# Side-chain replacements in a minibinder against a clan AA aspartic protease

The target is a clan AA aspartic protease of the AF_0612 family, from Thermoprotei.

Target sequence, possibly one domain of the protein: MALRVRIRLRAGRREVETSALVNTGFESSAPDVAVPVEVARRLGLWPPKSARVVSADTGGGEVEMVYIEAGAEIEVEGRRASVNILVNPYIDEVLISDFLAGELGIVILDAKRGHWRFKDEETLRSSVEPQRWPRRG

Starting binder sequence: MSREEEIEVAKKNVEEIKEILRELSKLVKDGIKVLATVDVLDENGEVLDEDTVAVMVPYDTPPVIRFVYGGFPVEIHFYPFEDRRRNI

Predicted complex (target, then binder):
């Protein structure tokens, strides 16, 4: 079982509430969130006025993605962080980078059973059901 | 035309435009590599289909172009590549 947490992404006056996958091997040196195109569109980020394109190895091959630095704010159970948005047309759900999971203090207790907690709390939390979005391919 | 038929035409148009961009890319002498986002729109400005393609464009290419192709509005945005590769 993969671990998913409920998130809220906000950009300006727009927001999207959805599940996000945590234990994907999405390694980053920054608080990155990968989103389907439709999520970016609902946030008013697609198409962006200006952006850079990054090339990334996703384990299934190299993908070019539009990268929007500090594109949104994420909220997970009341914890907030500024995040960079990677728009990936080939995914059908939101993905949280390992860097961002660390910044939010997310500790995976049992990915099989879908259990996690915040590192400074004892409250046991459970994975949420996946929410899927349109994707290319 | 039904909505389903419009989407099928839009998908065809997206693929044709991507191929045109690839052919033009081969002719670019003084340019930059970009990711082009190709949006085919309906009469109300809603996206019927979209895709991206990495191509070369001349340095003086505007950041967005708009035209009609196969009876549908098209919007193409061009984004430059970052010079560092990232792991994701």

All structures and binding effects here are computed, not measured, and may be mistaken.

## The binder's strands and C-terminal tail

Problem: Is the E82Q variant predicted to bind worse than the starting design, our first reference?

Solution: Yes, worse. Binder loop residue E82 lies against target V54 and shares a backbone hydrogen bond with target V53. With glutamine, the binder cannot be placed reliably. The negative charge may matter, though these contacts do not show why.

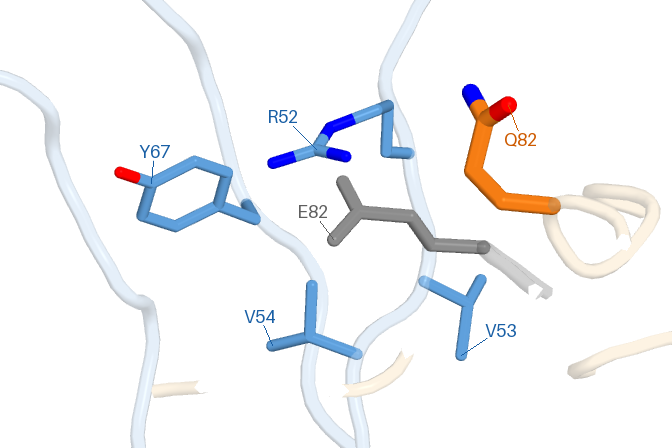
E82Q near target R52, V53, V54 and Y67, with the old side chain gray, the new one orange and target residues blue. Here and below, any dashes link polar atoms that lie close in one sampled model; the text counts only contacts that most of the models share.

Problem: Rate M56I: helps, hurts, or neutral?

Solution: Neutral, by prediction, so the reference stays. Neither side chain at this strand 2 position touches the target steadily. Binder P80 loses contact with target R52 at no evident cost.

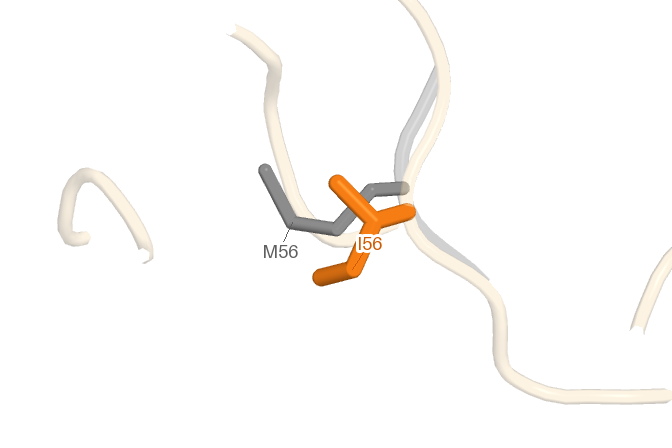
M56I, with no target residue near enough to draw.

Problem: Y79W: keep or toss, binding-wise?

Solution: Toss; predicted binding worsens greatly. Binder Y79, on strand 4, nestles against target P48, A51 and V66 and hydrogen-bonds to the P48 backbone. Tryptophan gives no dependable binding geometry, perhaps because it is bulkier and lacks the hydroxyl.

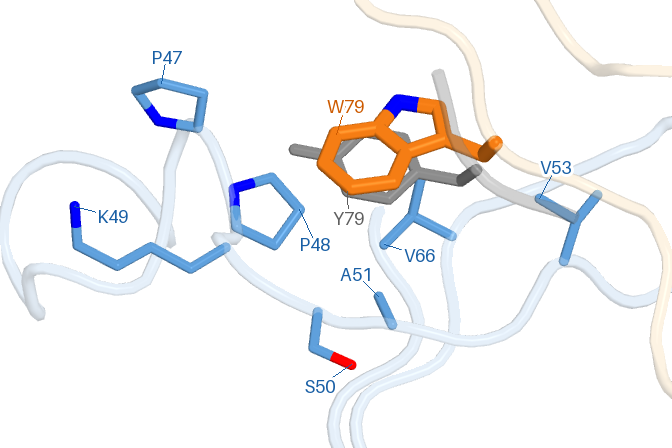
Y79W among target P48, A51 and V66.

Problem: Is I88H a neutral change as far as binding goes?

Solution: No, it is predicted to be detrimental. The binder's terminal I88 only grazes target E27 and L86, yet histidine leaves the complex uncertain. Such light contacts explain little.

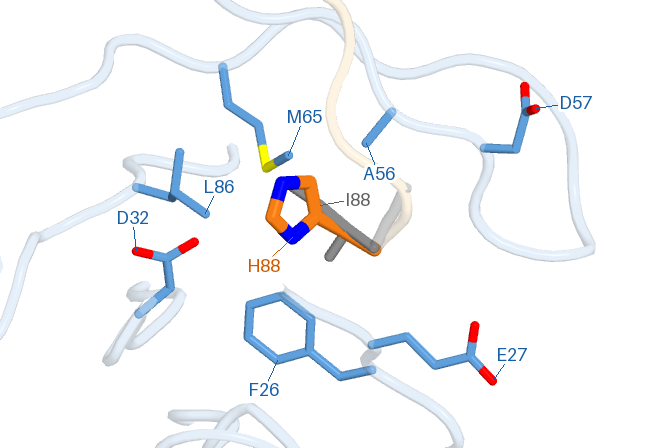
I88H near target F26, E27 and L86.

Problem: Does R86W leave the binder's affinity intact?

Solution: No, computed affinity drops. Binder R86, on strand 5, rests on target V54 and Y67. The tryptophan design has no trustworthy pose, suggesting that a large, rigid ring fits poorly here.

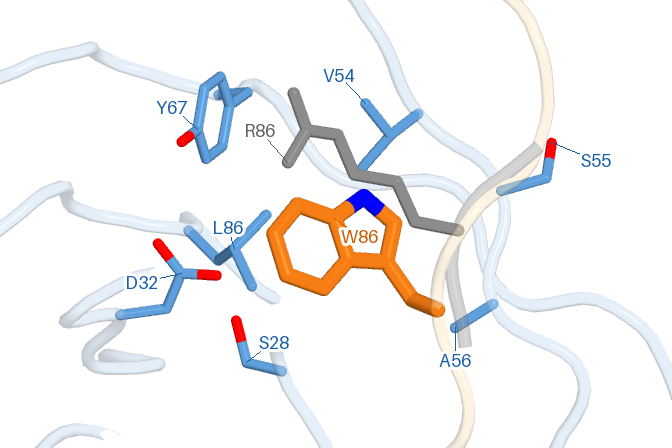
R86W beside target V54, A56 and Y67.

Problem: Is it true that H77V would leave binding unaffected?

Solution: No, binding is expected to drop sharply. Binder H77, on strand 4, leans on target P47; with valine, the binder's placement is unresolved. A branched, nonpolar side chain may be unsuitable at this spot.

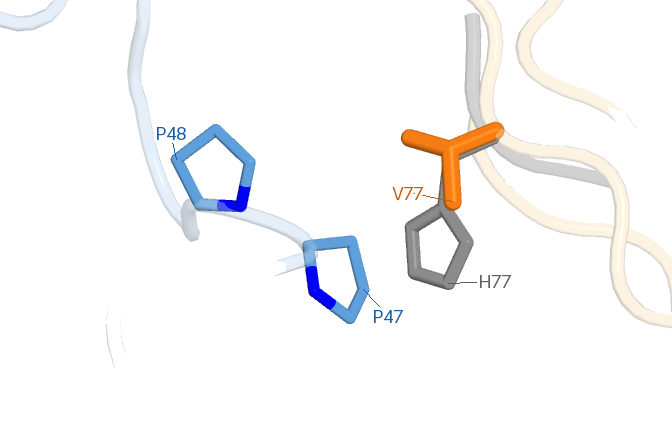
H77V beside target P47 and P48.

Problem: Is the Y79F variant worse at binding than the reference?

Solution: Yes, far worse in the prediction, with no reliable pose. Phenylalanine retains the ring but lacks the hydroxyl that bonds to the backbone of target P48. Together with Y79W, this suggests that the hydrogen bond matters.

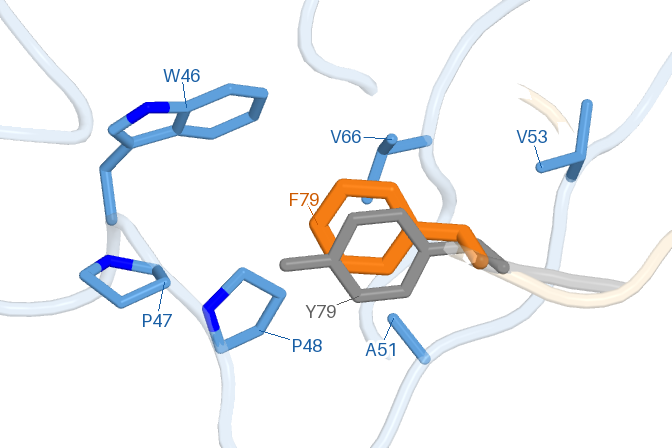
Y79F among target P48, A51 and V66.

Problem: Rate I88L: helps, hurts, or neutral?

Solution: Neutral, as modelled, so I88 stays. Where isoleucine brushes target E27 and L86, leucine settles against target F26 and L86. Either aliphatic side chain seems acceptable beside these hydrophobic residues.

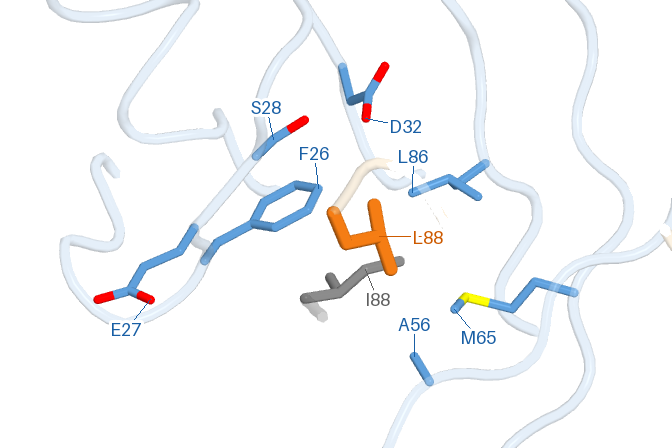
I88L near target F26, E27 and L86, with the old binder laid onto the new pose.

Problem: R86S: keep or toss, binding-wise?

Solution: Either. Predicted binding is about the same, and the reference stands. Serine gives up arginine's packing on target V54 and Y67 and only skims target S55, A56 and D57. Arginine therefore seems to contribute little overall.

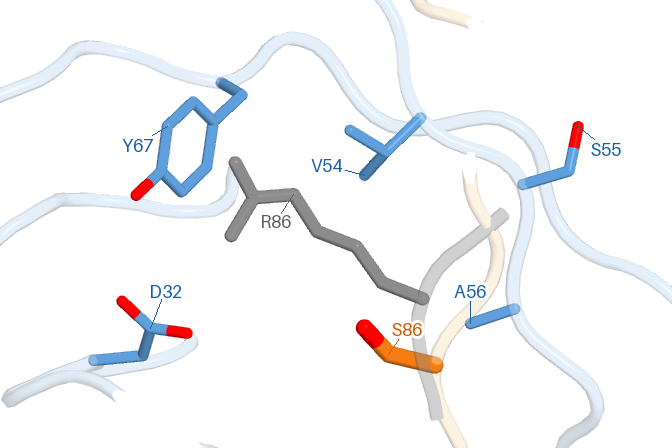
R86S near target V54, S55, A56 and Y67.

Problem: Is F81Y a neutral change for binding?

Solution: Yes, it is predicted to be neutral, and F81 stays. Both rings at this binder loop position cover target V53 and E64. Tyrosine adds a hydrogen bond to E64, and binder E50 gains one to target W46. These bonds may merely repay the cost of displacing water.

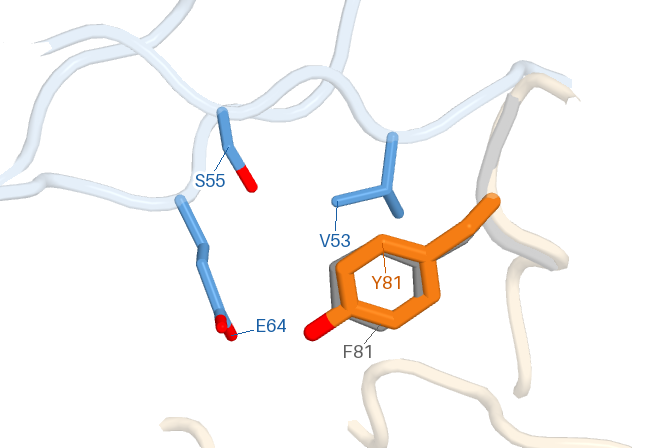
F81Y beside target V53, S55 and E64.

Problem: Does R86M leave affinity where it is?

Solution: No, predicted affinity actually increases, and this design becomes the reference. Methionine keeps the contact with target V54, trades target Y67 for A56 and L86, and forms backbone hydrogen bonds with target S55 and D57. Binder I88 also bonds to the D57 backbone, while binder R84 takes over Y67. A slender, flexible hydrophobic chain probably seats the strand better than arginine, serine or tryptophan can.

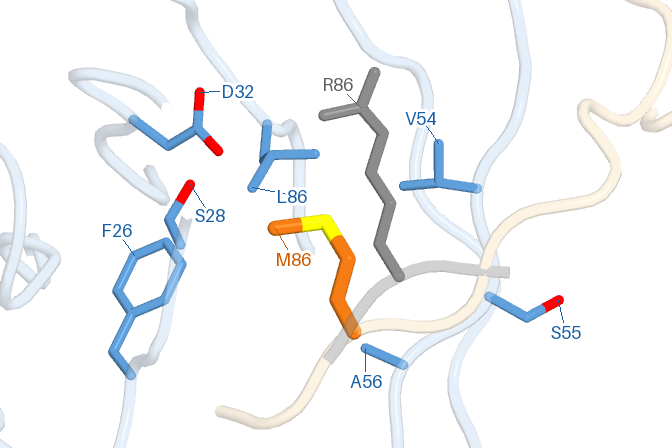
R86M among target V54, S55, A56 and L86.

Problem: Is it true that P80N would leave binding unaffected?

Solution: No, modelled binding falls. Asparagine preserves this strand 4 position's backbone hydrogen bond with target V53 but loses proline's packing on target R52. Despite new contacts elsewhere, binder Y79 loses target S50, and binder R85 loses its salt bridge to target D57. Proline's rigidity may help align this stretch.

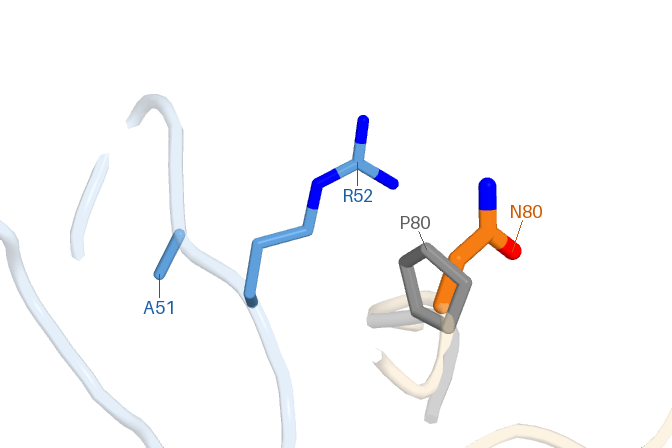
P80N beside target A51 and R52.

Problem: Is the R84I variant worse at binding than the reference?

Solution: Yes, it is predicted to be much worse. Binder R84, on strand 5, lies against target Y67, and isoleucine yields no convincing complex. Arginine's reach or charge may be needed, but one contact hardly explains so large a loss.

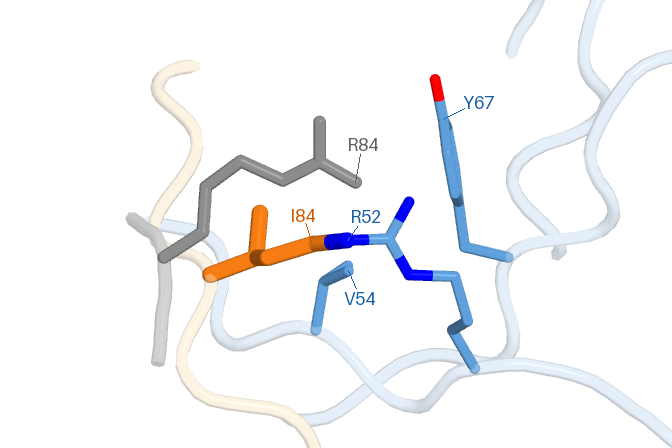
R84I near target R52, V54 and Y67.

Problem: Rate I88N: helps, hurts, or neutral?

Solution: It hurts predicted binding badly. In the current reference, binder I88 packs against target F26, A56 and M65 and pairs with the backbone of target D57. Asparagine leaves the pose in doubt, plausibly because its polar amide suits this hydrophobic patch poorly.

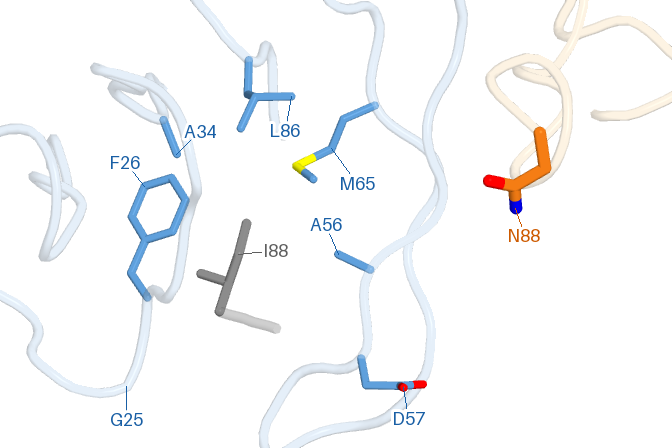
I88N near target F26, A56, D57 and M65, with the variant laid onto the earlier design's pose.

Problem: I88R: keep or toss, binding-wise?

Solution: Toss; computed binding worsens. Arginine holds none of isoleucine's contacts, and binder E50 and D51 also let go of target R136. With the histidine, leucine and asparagine designs, this points to a preference for an aliphatic side chain.

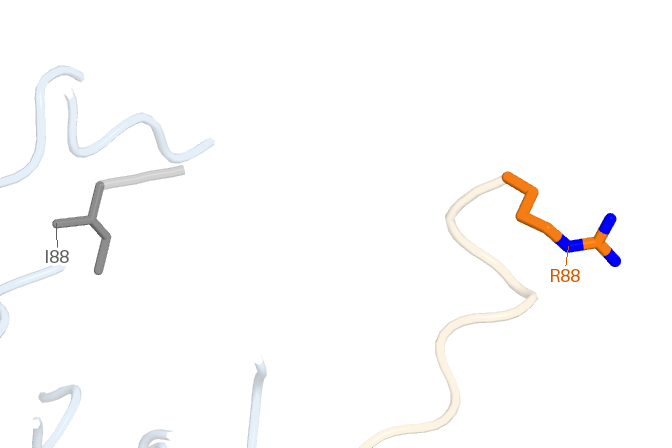
I88R, with the old binder laid onto the new pose and no target residue near enough to draw.

## The surface around target W46 and P47

Problem: Is D39Q a neutral change as far as binding goes?

Solution: No, it is predicted to be highly beneficial, and it joins R86M in the reference. On binder strand 1, aspartate scarcely reaches target W46 and P47, whereas glutamine rests on P47. Binder E82 gains contact with target R52, and binder R84 loses target Y67. Added length, removal of a charge beside nonpolar rings, or both may account for the gain.

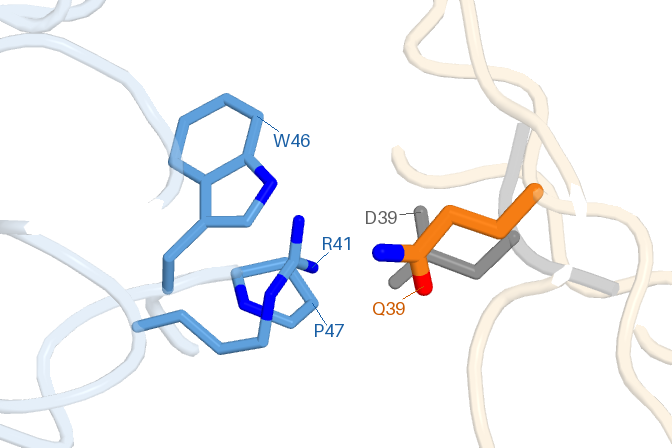
D39Q near target R41, W46 and P47.

Problem: Does T37L leave the binder's affinity unchanged?

Solution: No, expected affinity rises, and the replacement is carried into the reference. Both side chains on binder strand 1 contact target W46, but the larger, nonpolar leucine probably covers its indole ring better. Binder R84 regains target Y67, while binder E82 loses target V54.

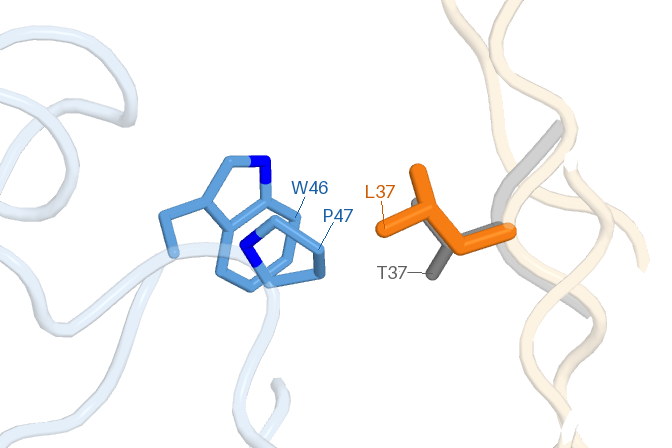
T37L beside target W46 and P47.

Problem: Is it true that E50Y would leave binding unaffected?

Solution: No, predicted binding drops steeply. Binder E50, on strand 2, forms a salt bridge with target R41 and a hydrogen bond with target W46. Tyrosine loses both, although it keeps the backbone hydrogen bond to target R136 and lies against target V37 and R136. Binder Q39 also slips off target P47. The new packing apparently cannot replace the polar pairing.

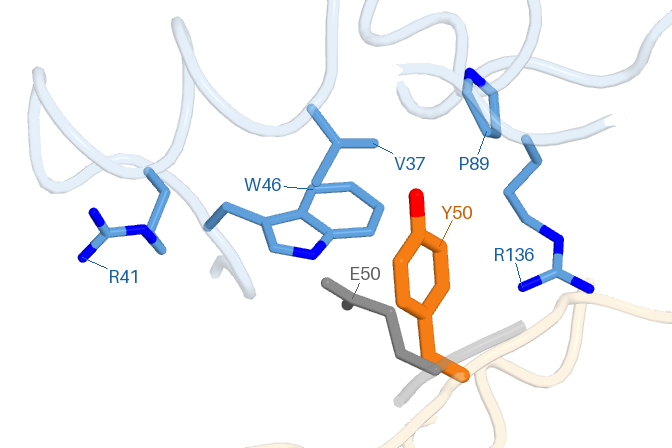
E50Y among target V37, R41, W46 and R136.

Problem: Is the H77N variant worse at binding than the reference?

Solution: No, their predictions are comparable, and H77 stays. Asparagine only brushes target P47 and P48, while binder L37 gains contact with P47. Binder Y79, R84 and N87 lose contacts with target S50, Y67 and E27, respectively. Valine's poor showing in an earlier background suggests that polarity or shape matters more here than close packing.

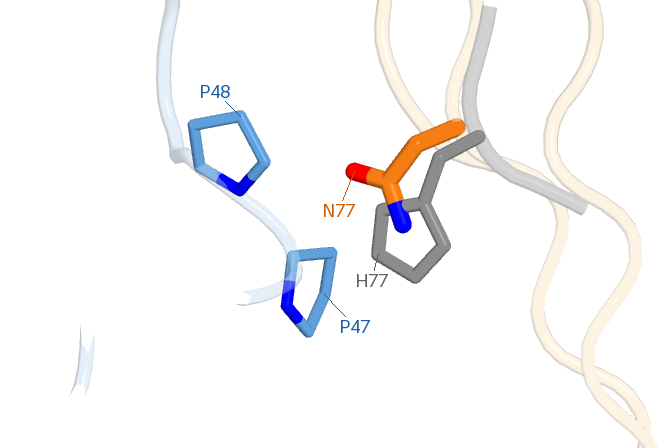
H77N beside target P47 and P48.

## The interface as a whole

The highest-ranked design carries T37L, D39Q and R86M, and is predicted to bind far better than the start, with a confidently modelled interface.

Final binder sequence: MSREEEIEVAKKNVEEIKEILRELSKLVKDGIKVLALVQVLDENGEVLDEDTVAVMVPYDTPPVIRFVYGGFPVEIHFYPFEDRRMNI

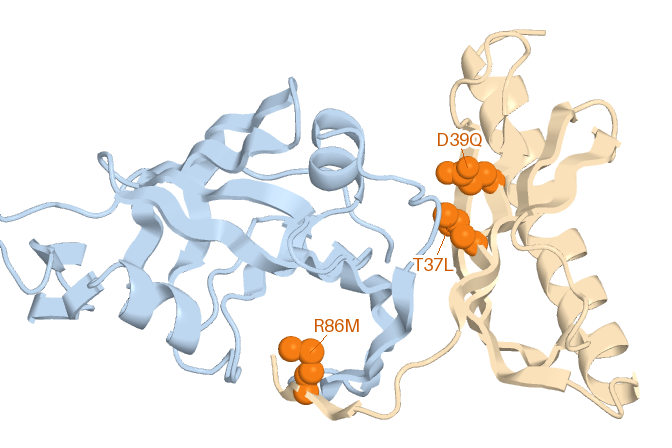
The final complex, with the target pale blue, the binder pale orange and the side chains that differ from the start as orange spheres.

Along target residues 53 to 57, the predictions favor backbone pairing through binder positions 80, 82, 86 and 88, supported by hydrophobic side chains. They prefer methionine at 86 and an aliphatic residue at 88, and favor retaining P80, E82 and R84. Position 81 accepts phenylalanine or tyrosine.

Around target W46, P47 and P48, they favor leucine at binder position 37, glutamine at 39, histidine or asparagine at 77, and tyrosine with its hydroxyl at 79. Binder E50 supplies the acidic partner for target R41. Binder D49 and D51 pair with target R136, though neither is tested by replacement.

The predictions argue against tryptophan at binder position 79 or 86, phenylalanine at 79, valine at 77, isoleucine at 84, tyrosine at 50, and polar or charged side chains at 88.